Side-chain swaps in a minibinder against a Gilvibacter NadR/Ttd14 AAA domain-containing protein

The starting design was a 65-residue minibinder that laid two helices against its target, a NadR/Ttd14 AAA domain-containing protein from Gilvibacter. The second helix sat against a largely aromatic patch, and both helices reached a charged loop. All structures and binding effects described here came from a structure prediction model, not from experiments.

Target sequence: MEETLRQQNSELIKVAIVGPESTGKTTLAKALAAHYETVYVAEYMRHYYEQVVVRDPFRSDLSDILPIAQGQIRAENEALAVANSLLFCDTNLLEIACYSEYYFGQIPAELEQGLTHMQYDLYLLTYIDVPWENDPLRDRPFDRQKLFSIFEERLKQQDAPHLLLKGDEQTRLETAILEIDKYRERRHGF

Starting binder: SEAYDILLKRYNSVYDEADILEDQVKEYKAAGLPYSEEGKALKKEYDKTNGKVLFIHHVLQTFLQ

Predicted starting complex, target first:
Amino acid sequence: MEETLRQQNSELIKVAIVGPESTGKTTLAKALAAHYETVYVAEYMRHYYEQVVVRDPFRSDLSDILPIAQGQIRAENEALAVANSLLFCDTNLLEIACYSEYYFGQIPAELEQGLTHMQYDLYLLTYIDVPWENDPLRDRPFDRQKLFSIFEERLKQQDAPHLLLKGDEQTRLETAILEIDKYRERRHGF
Amino acid sequence: SEAYDILLKRYNSVYDEADILEDQVKEYKAAGLPYSEEGKALKKEYDKTNGKVLFIHHVLQTFLQ
């Protein structure tokens, strides 16, 4: 029996960190997890390709999106056992859908359906005001604004609570902490 | 790592294909034919190939983090 895109029920506060590549998501996730003395869920995509490369053939296309999403939600569910009050997700199914839409012009139907059932207490959306770092790889044109607009539209369509994070690493962290603390106060009634 | 090297080799191959398609799209545009059936098909193939390049680039970046 496959439960591949299903969040496990939990009383933990789930915070997803999403945004275009090179906007500081992983740095923020680590800093938040350290601040709240809990864990974060790392992006699954690398682990997927480390496994798939050995099996040749390697496709690098739309057919990889669903397995990546399945691994990501599985990692998220597994982290519930070790998280302390909050869980920070460095990417999630919404981000995977945004990348699928940007790169391939579509997303797998199963992922679209899975998104309708995903629940997070807060999304932190990282803005594209961070300079593109030196990239040792060959460059091709990449439209950061178009990808960011896809994130905004998806968050709006899902009526997802979210906070746009701008500024340097410290400013983004302080802004996120302030909003998360407000959410916790409302949830506890004091 | 072995996964990274294999991915990088594939990246460079698809990248070179995208460059060829991009030049062909530019040639059709310069000839005043971007909306011909051939020009439209070529643009579509370029967009698809370029999408693959950008996706593999994203994957490679996860190895460099």

The target's patch included Met45, Tyr49, Tyr103 and Phe104, and the contacted loop ran from Asp135 to Phe142. In each trial, a script made swaps in the best binder so far, called the parent sequence.

Trial 1 made p.Ala3Tyr and p.Asp19Gln in the first helix, where Ala3 touched target Glu50 and Val53, and Asp19 formed a salt bridge with target Arg140. The swaps rendered the binder less potent in predicted binding. Tyr3 added target Val54, Gln19 hydrogen-bonded to Arg140, and binder Phe63 lost its backbone bond to target Arg46. The bulky tyrosine may have shifted that neighbouring contact, though neither swap was tested alone.

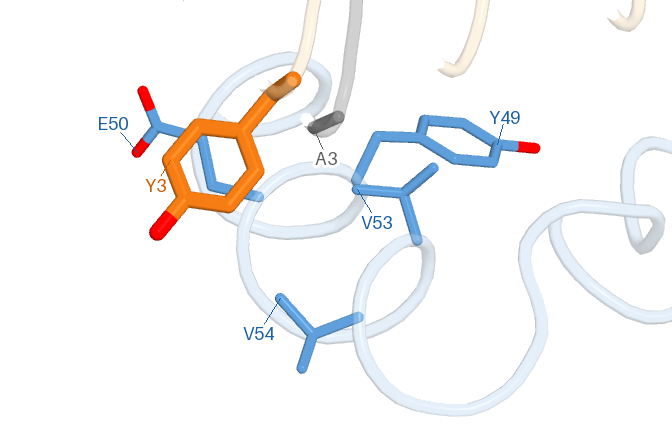
The p.Ala3Tyr swap, with the old side chain gray, the new one orange, and target Tyr49, Glu50, Val53 and Val54 blue. Throughout, dashed lines are the polar contacts of just the one model drawn; the text counts only contacts that most of the models share.

Trial 2 made p.Gly51Lys, p.Phe55Tyr and p.His57Lys in the second helix. Gly51 grazed target Tyr103, Phe55 sat in the aromatic patch, and His57 hydrogen-bonded to target Asp135. Carrying these swaps, the binder was predicted to attach more firmly, and it became the parent sequence. Lys51 lay along target Tyr102 and Tyr103 and bonded to the Tyr102 backbone, Tyr55 bonded to target Tyr49, and Lys57 formed salt bridges with target Asp135 and Asp139. Adding polar bonds while keeping the aromatic packing probably helped.

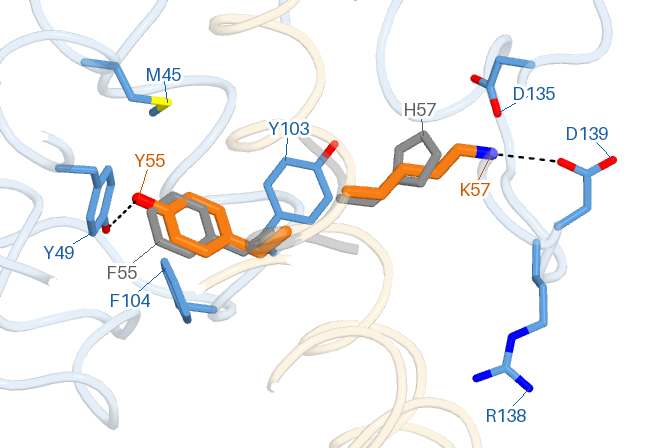
The p.Phe55Tyr and p.His57Lys swaps with target Met45, Tyr49, Tyr103, Asp135 and Asp139.

Trial 3 made p.Asn12Lys and p.Tyr15His in the first helix, replacing residues that hydrogen-bonded to target Arg138 and the Asp139 backbone, respectively. Judged against the parent sequence, the variant's modelled hold was neither firmer nor looser, so it was not kept. Those bonds disappeared, as did binder Asp16's salt bridge to Arg138, suggesting that they were dispensable.

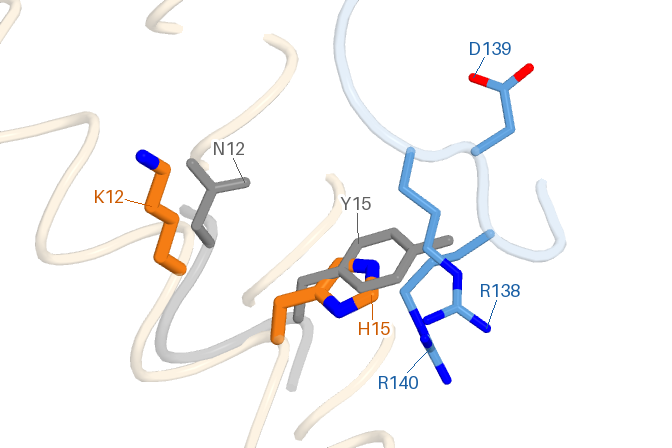
The p.Asn12Lys and p.Tyr15His swaps beside target Arg138, Asp139 and Arg140.

Trial 4 combined p.Tyr4Phe, p.Asn12Tyr and p.Leu60Met. Tyr4 brushed target Leu137, Leu60 rested on it from the second helix, and Asn12 bonded to target Arg138. The swaps left predicted potency about the same and were dropped. Phe4 had no lasting contact, Met60 stayed on Leu137, and Tyr12 leaned on Arg138, where packing apparently served as well as hydrogen bonding.

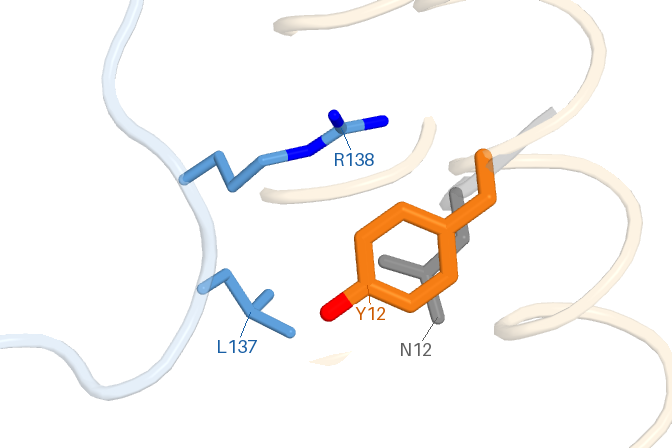
The p.Asn12Tyr swap beside target Leu137 and Arg138.

Trial 5 made p.Ala3Asn, p.Ile6Val and p.Arg10Thr early in the first helix. Ala3 touched target Glu50, Ile6 met target Val53, Val54 and Pro57, and Arg10 bonded to target Phe58 and Ser60. With these swaps, the binder was expected to attach about as firmly, and the parent sequence stood. Asn3 bonded to the target backbone at Tyr49 and Val52, Val6 met target Val54 and Asp56, and Thr10 kept the Phe58 backbone bond. This end seemed able to trade contacts at little cost.

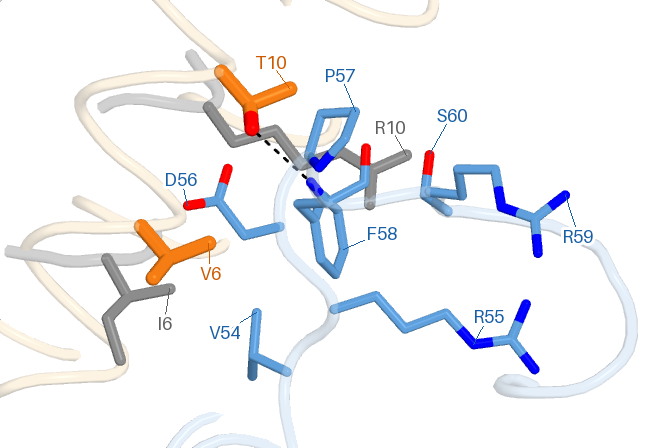
The p.Ile6Val and p.Arg10Thr swaps along target Val54 through Ser60.

Trial 6 combined p.Ile6Thr, p.Ala18Tyr and p.Leu54Asn. Ile6 lay against the target around Val53, Ala18 touched target Arg140, and Leu54 sat among target Tyr103, Arg140 and Phe142. The variant's predicted hold was looser than the parent sequence's. Thr6 lost contact and Tyr18 only skimmed target Pro141. Asn54 bonded to the Pro141 backbone, but binder Tyr46 and Asn50 lost their bonds to Arg140. A polar residue in leucine's hydrophobic seat may have unsettled that network.

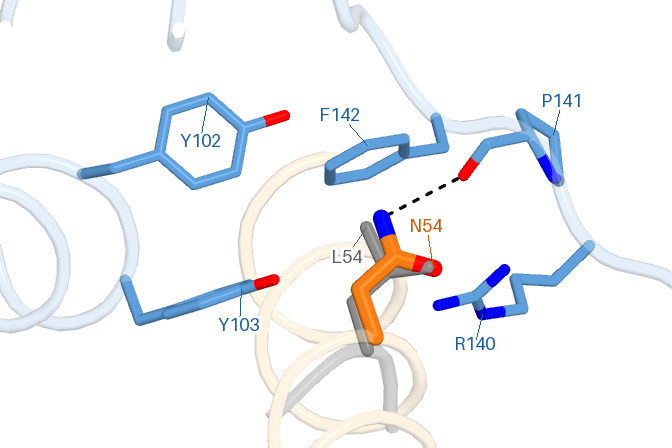
The p.Leu54Asn swap among target Tyr102, Tyr103, Arg140, Pro141 and Phe142.

Trial 7 made p.Tyr15Phe and p.Lys57Asp. Tyr15 bonded to the backbone of target Asp139, while Lys57 paired with target Asp135 and Asp139. The swaps rendered the binder neither more nor less potent in the model and were not kept. Phe15 still lay on target Arg138 and Arg140, and Asp57 had no stable partner. Since even charge reversal was tolerated, the lysine's salt bridges probably contributed little.

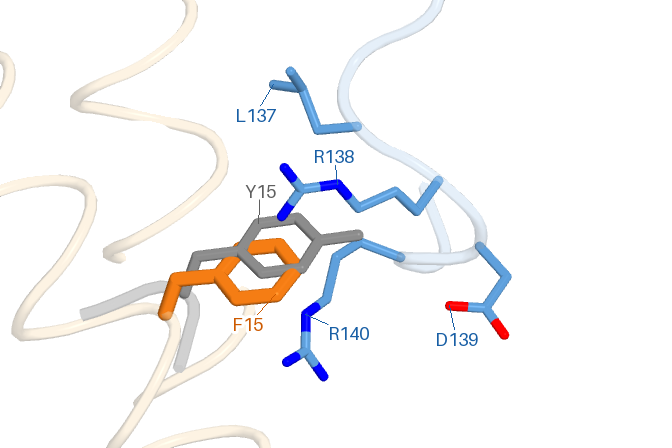
The p.Tyr15Phe swap beside target Leu137 through Arg140.

Trial 8 made p.Glu2Leu and p.Tyr15Met. Glu2 touched target Val54, and Tyr15 covered target Arg138 through Arg140. Carrying both, the binder was predicted to attach with roughly equal firmness, leaving the parent sequence in place. Leu2 hardly reached Val54, while Met15 covered the same loop stretch without a hydrogen bond, suggesting that a sizeable side chain sufficed.

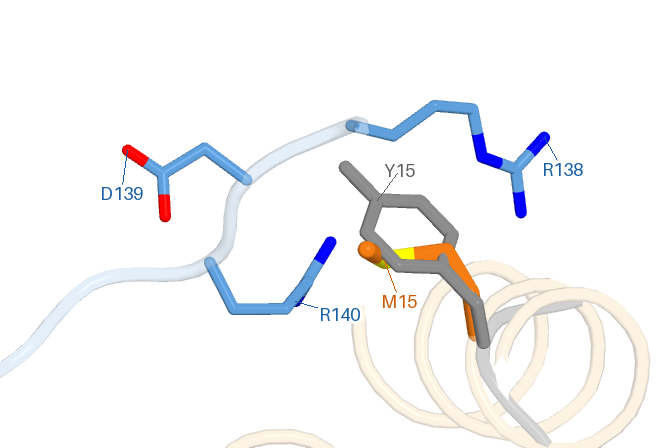
The p.Tyr15Met swap against target Arg138, Asp139 and Arg140.

Trial 9 combined p.Ala18Thr, p.Asn50Ser and p.Val59Ser. Ala18 touched target Arg140. On the second helix, Asn50 bonded to target Arg140 and the Pro141 backbone, and Val59 rested on target Met45 and Tyr49. Against the parent sequence, the computed hold was looser. Thr18 kept its contact, but Ser50 had no steady partner and Ser59 retained only Tyr49. Serine was plausibly too short at one site and too polar at the other.

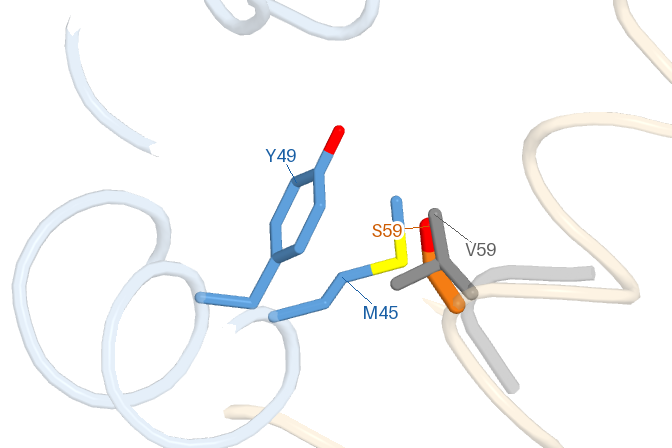
The p.Val59Ser swap beside target Met45 and Tyr49.

Trial 10 combined p.Ala3Leu, p.Glu22Arg and p.Phe63Trp. Ala3 touched target Glu50, Glu22 formed a salt bridge with target Arg140, and Phe63, late in the second helix, met target Arg46, Tyr49 and Glu50. The swaps rendered the binder far less potent in predicted binding. Leu3 added target Val53, but Arg22 put positive charge beside Arg140, and Trp63 kept only its packing against Arg46. Charge repulsion and an oversized ring may both have contributed.

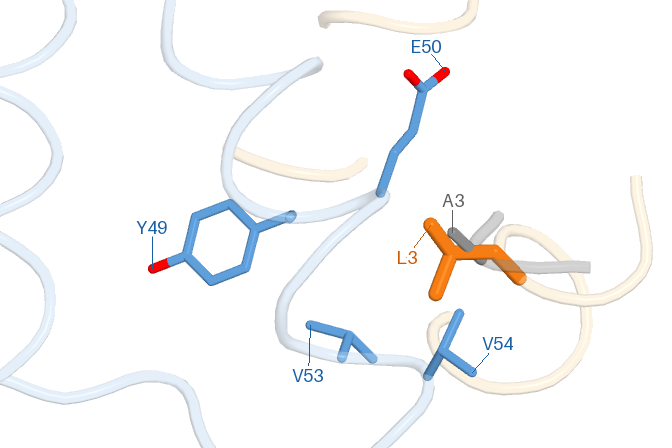
The p.Ala3Leu swap near target Tyr49, Glu50, Val53 and Val54.

Trial 11 made p.Tyr55Pro and p.Gln65Tyr. Tyr55 occupied the aromatic patch, and the terminal Gln65 hydrogen-bonded to target Thr26. With these swaps, the binder was predicted to attach far less firmly. The model could not place it reliably, so no new contacts could be read. Proline was the likelier cause, since it both removes the ring and tends to break a helix.

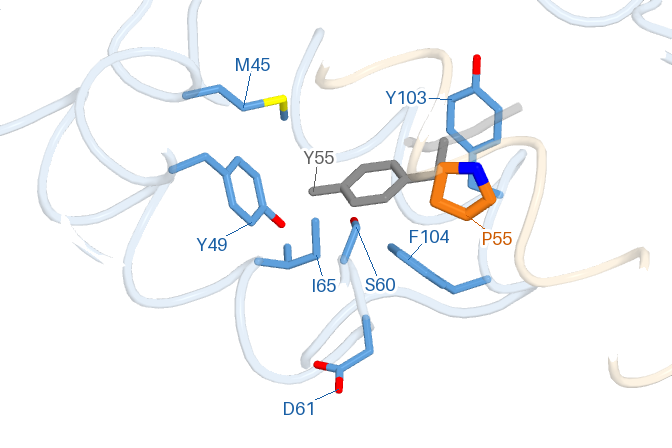
The p.Tyr55Pro swap with target Met45, Tyr49, Ser60, Tyr103 and Phe104.

Trial 12 made p.Asp19Glu and p.Lys52Leu. Asp19 paired with target Arg140, while Lys52, on the second helix, grazed target Ser60. The variant's modelled hold was firmer, and it became the parent sequence. Glu19 scarcely reached Arg140, Leu52 remained marginal, and binder His58 regained a hydrogen bond to target Glu43 that had been lost in trial 2. Contacts at the swapped sites did not explain the gain.

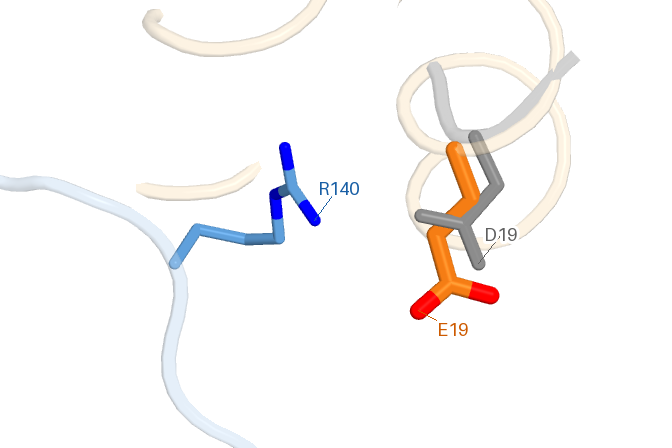
The p.Asp19Glu swap beside target Arg140.

Trial 13 combined p.Leu7Glu, p.Lys51Arg and p.Tyr55Phe. Leu7, on the first helix, touched target Val53, Lys51 bonded to the backbone of target Tyr102, and Tyr55 bonded to target Tyr49. The swaps lowered predicted potency. Glu7 gained a salt bridge with target Arg59, but those hydrogen bonds vanished and Arg51 sat near the positive target Lys146. The losses may have outweighed the new pairing.

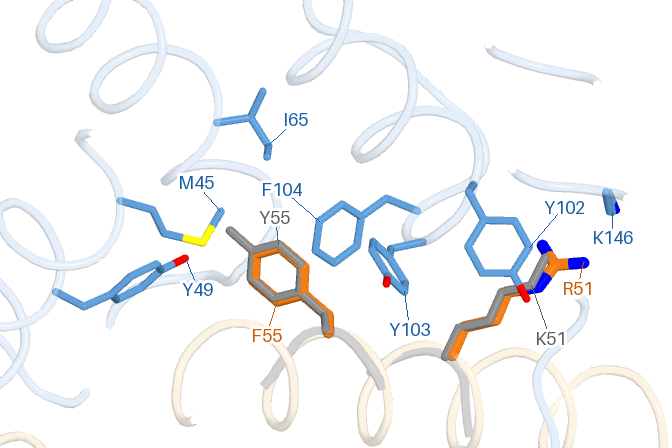
The p.Lys51Arg and p.Tyr55Phe swaps with target Tyr49, Tyr102, Tyr103 and Lys146.

Trial 14 combined p.Ala3Gly, p.Asn50Met and p.Leu64Met. Ala3 touched target Glu50, Asn50 bonded to target Arg140 and Pro141, and Leu64 brushed target Pro136. Carrying these swaps, the binder was expected to attach less firmly. Gly3 made only glancing contact, Met64 reached target Leu137, and Met50 lay against Arg140 without hydrogen bonds. As with serine earlier, losing asparagine's amide was a plausible cost, and glycine may also have loosened the first helix.

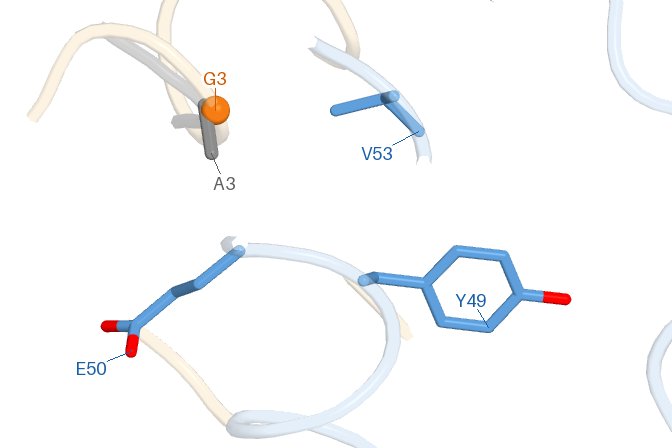
The p.Ala3Gly swap near target Tyr49, Glu50 and Val53.

Trial 15 repeated p.Lys51Arg and p.Tyr55Phe on their own, again replacing the partners of target Tyr102 and Tyr49. Judged against the parent sequence, the predicted hold was looser. Arg51 touched only target Tyr103, and Phe55 filled the patch without bonding to Tyr49. The Lys51 and Tyr55 pair therefore appeared to matter, probably through hydrogen bonding, though their separate shares remained unknown.

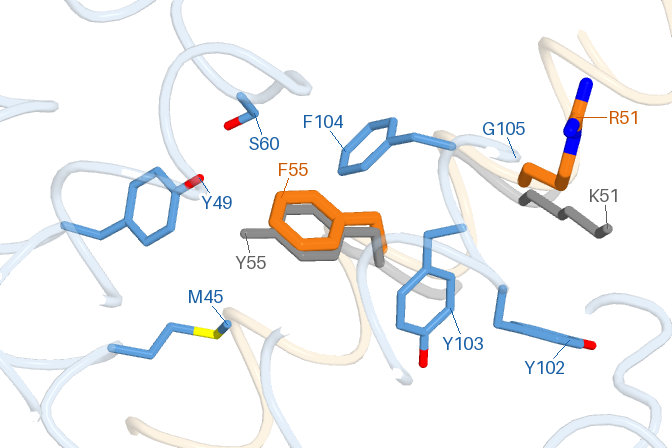
The p.Lys51Arg and p.Tyr55Phe swaps among target Met45, Tyr49, Tyr102, Tyr103 and Phe104.

Trial 16 made p.Glu22Asp, p.Tyr46Phe and p.Asn50Ser, changing residues that converged on target Arg140 from both helices with a salt bridge and hydrogen bonds. The swaps rendered the binder less potent in the model. Asp22 lost contact, while Phe46 and Ser50 only grazed the arginine. Binder Glu19 picked up a salt bridge to it, which apparently could not make up for the shortened side chains and missing hydroxyl.

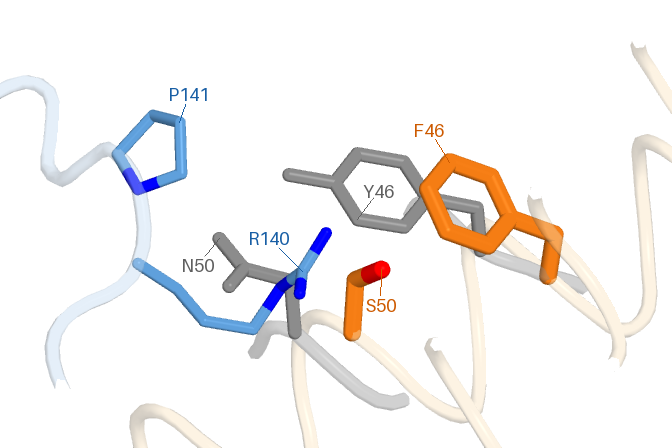
The p.Tyr46Phe and p.Asn50Ser swaps beside target Arg140 and Pro141.

Trial 17 combined p.Leu7Phe, p.Lys44Ala and p.Val53Ala. Leu7 touched target Val53. On the second helix, Lys44 had no regular partner and the binder's own Val53 rested on target Arg140. With these swaps, the binder was predicted to attach more firmly, and it became the parent sequence. Phe7 spanned target Tyr49 and Val53, Ala53 largely withdrew from Arg140, and binder Arg10, Leu52 and Tyr55 gained contact with target Asp61. The larger hydrophobic ring may have helped, though no swap was isolated.

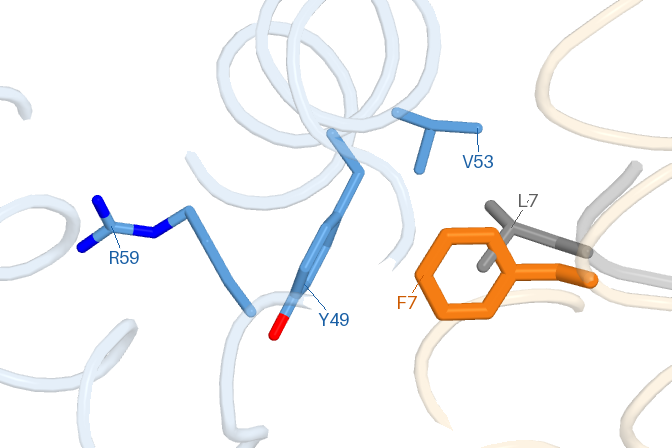
The p.Leu7Phe swap near target Tyr49, Val53 and Arg59.

That variant was the best overall, with predicted binding far better than the start's. It carried p.Leu7Phe, p.Asp19Glu, p.Lys44Ala, p.Gly51Lys, p.Lys52Leu, p.Val53Ala, p.Phe55Tyr and p.His57Lys.

Final binder: SEAYDIFLKRYNSVYDEAEILEDQVKEYKAAGLPYSEEGKALKAEYDKTNKLALYIKHVLQTFLQ

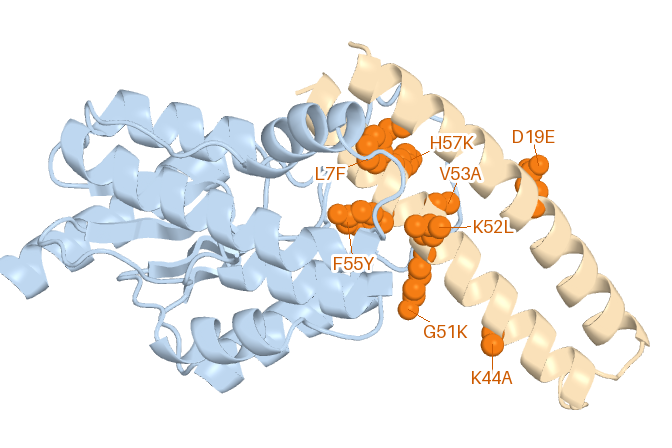
The final complex, with the target pale blue, the binder pale orange, and side chains that differ from the start as orange spheres.

Overall, the predictions favored a second helix that combined packing with hydrogen bonds at the target's aromatic patch: tyrosine at binder position 55 and lysine at 51, supported by hydrophobic Leu54, Val59 and Phe63, with Phe7 joining from the first helix. Around target Arg140, they favored polar side chains long enough to reach it, namely binder Glu22, Tyr46 and Asn50. Binder positions 12, 15 and 57 tolerated quite different residues despite their modelled contacts. Because swaps came in groups, the cautions are inferences, but the predictions argued against proline in the second helix, small polar residues at 54 or 59, replacing Asn50, tryptophan at 63, and positive charge facing target Arg140.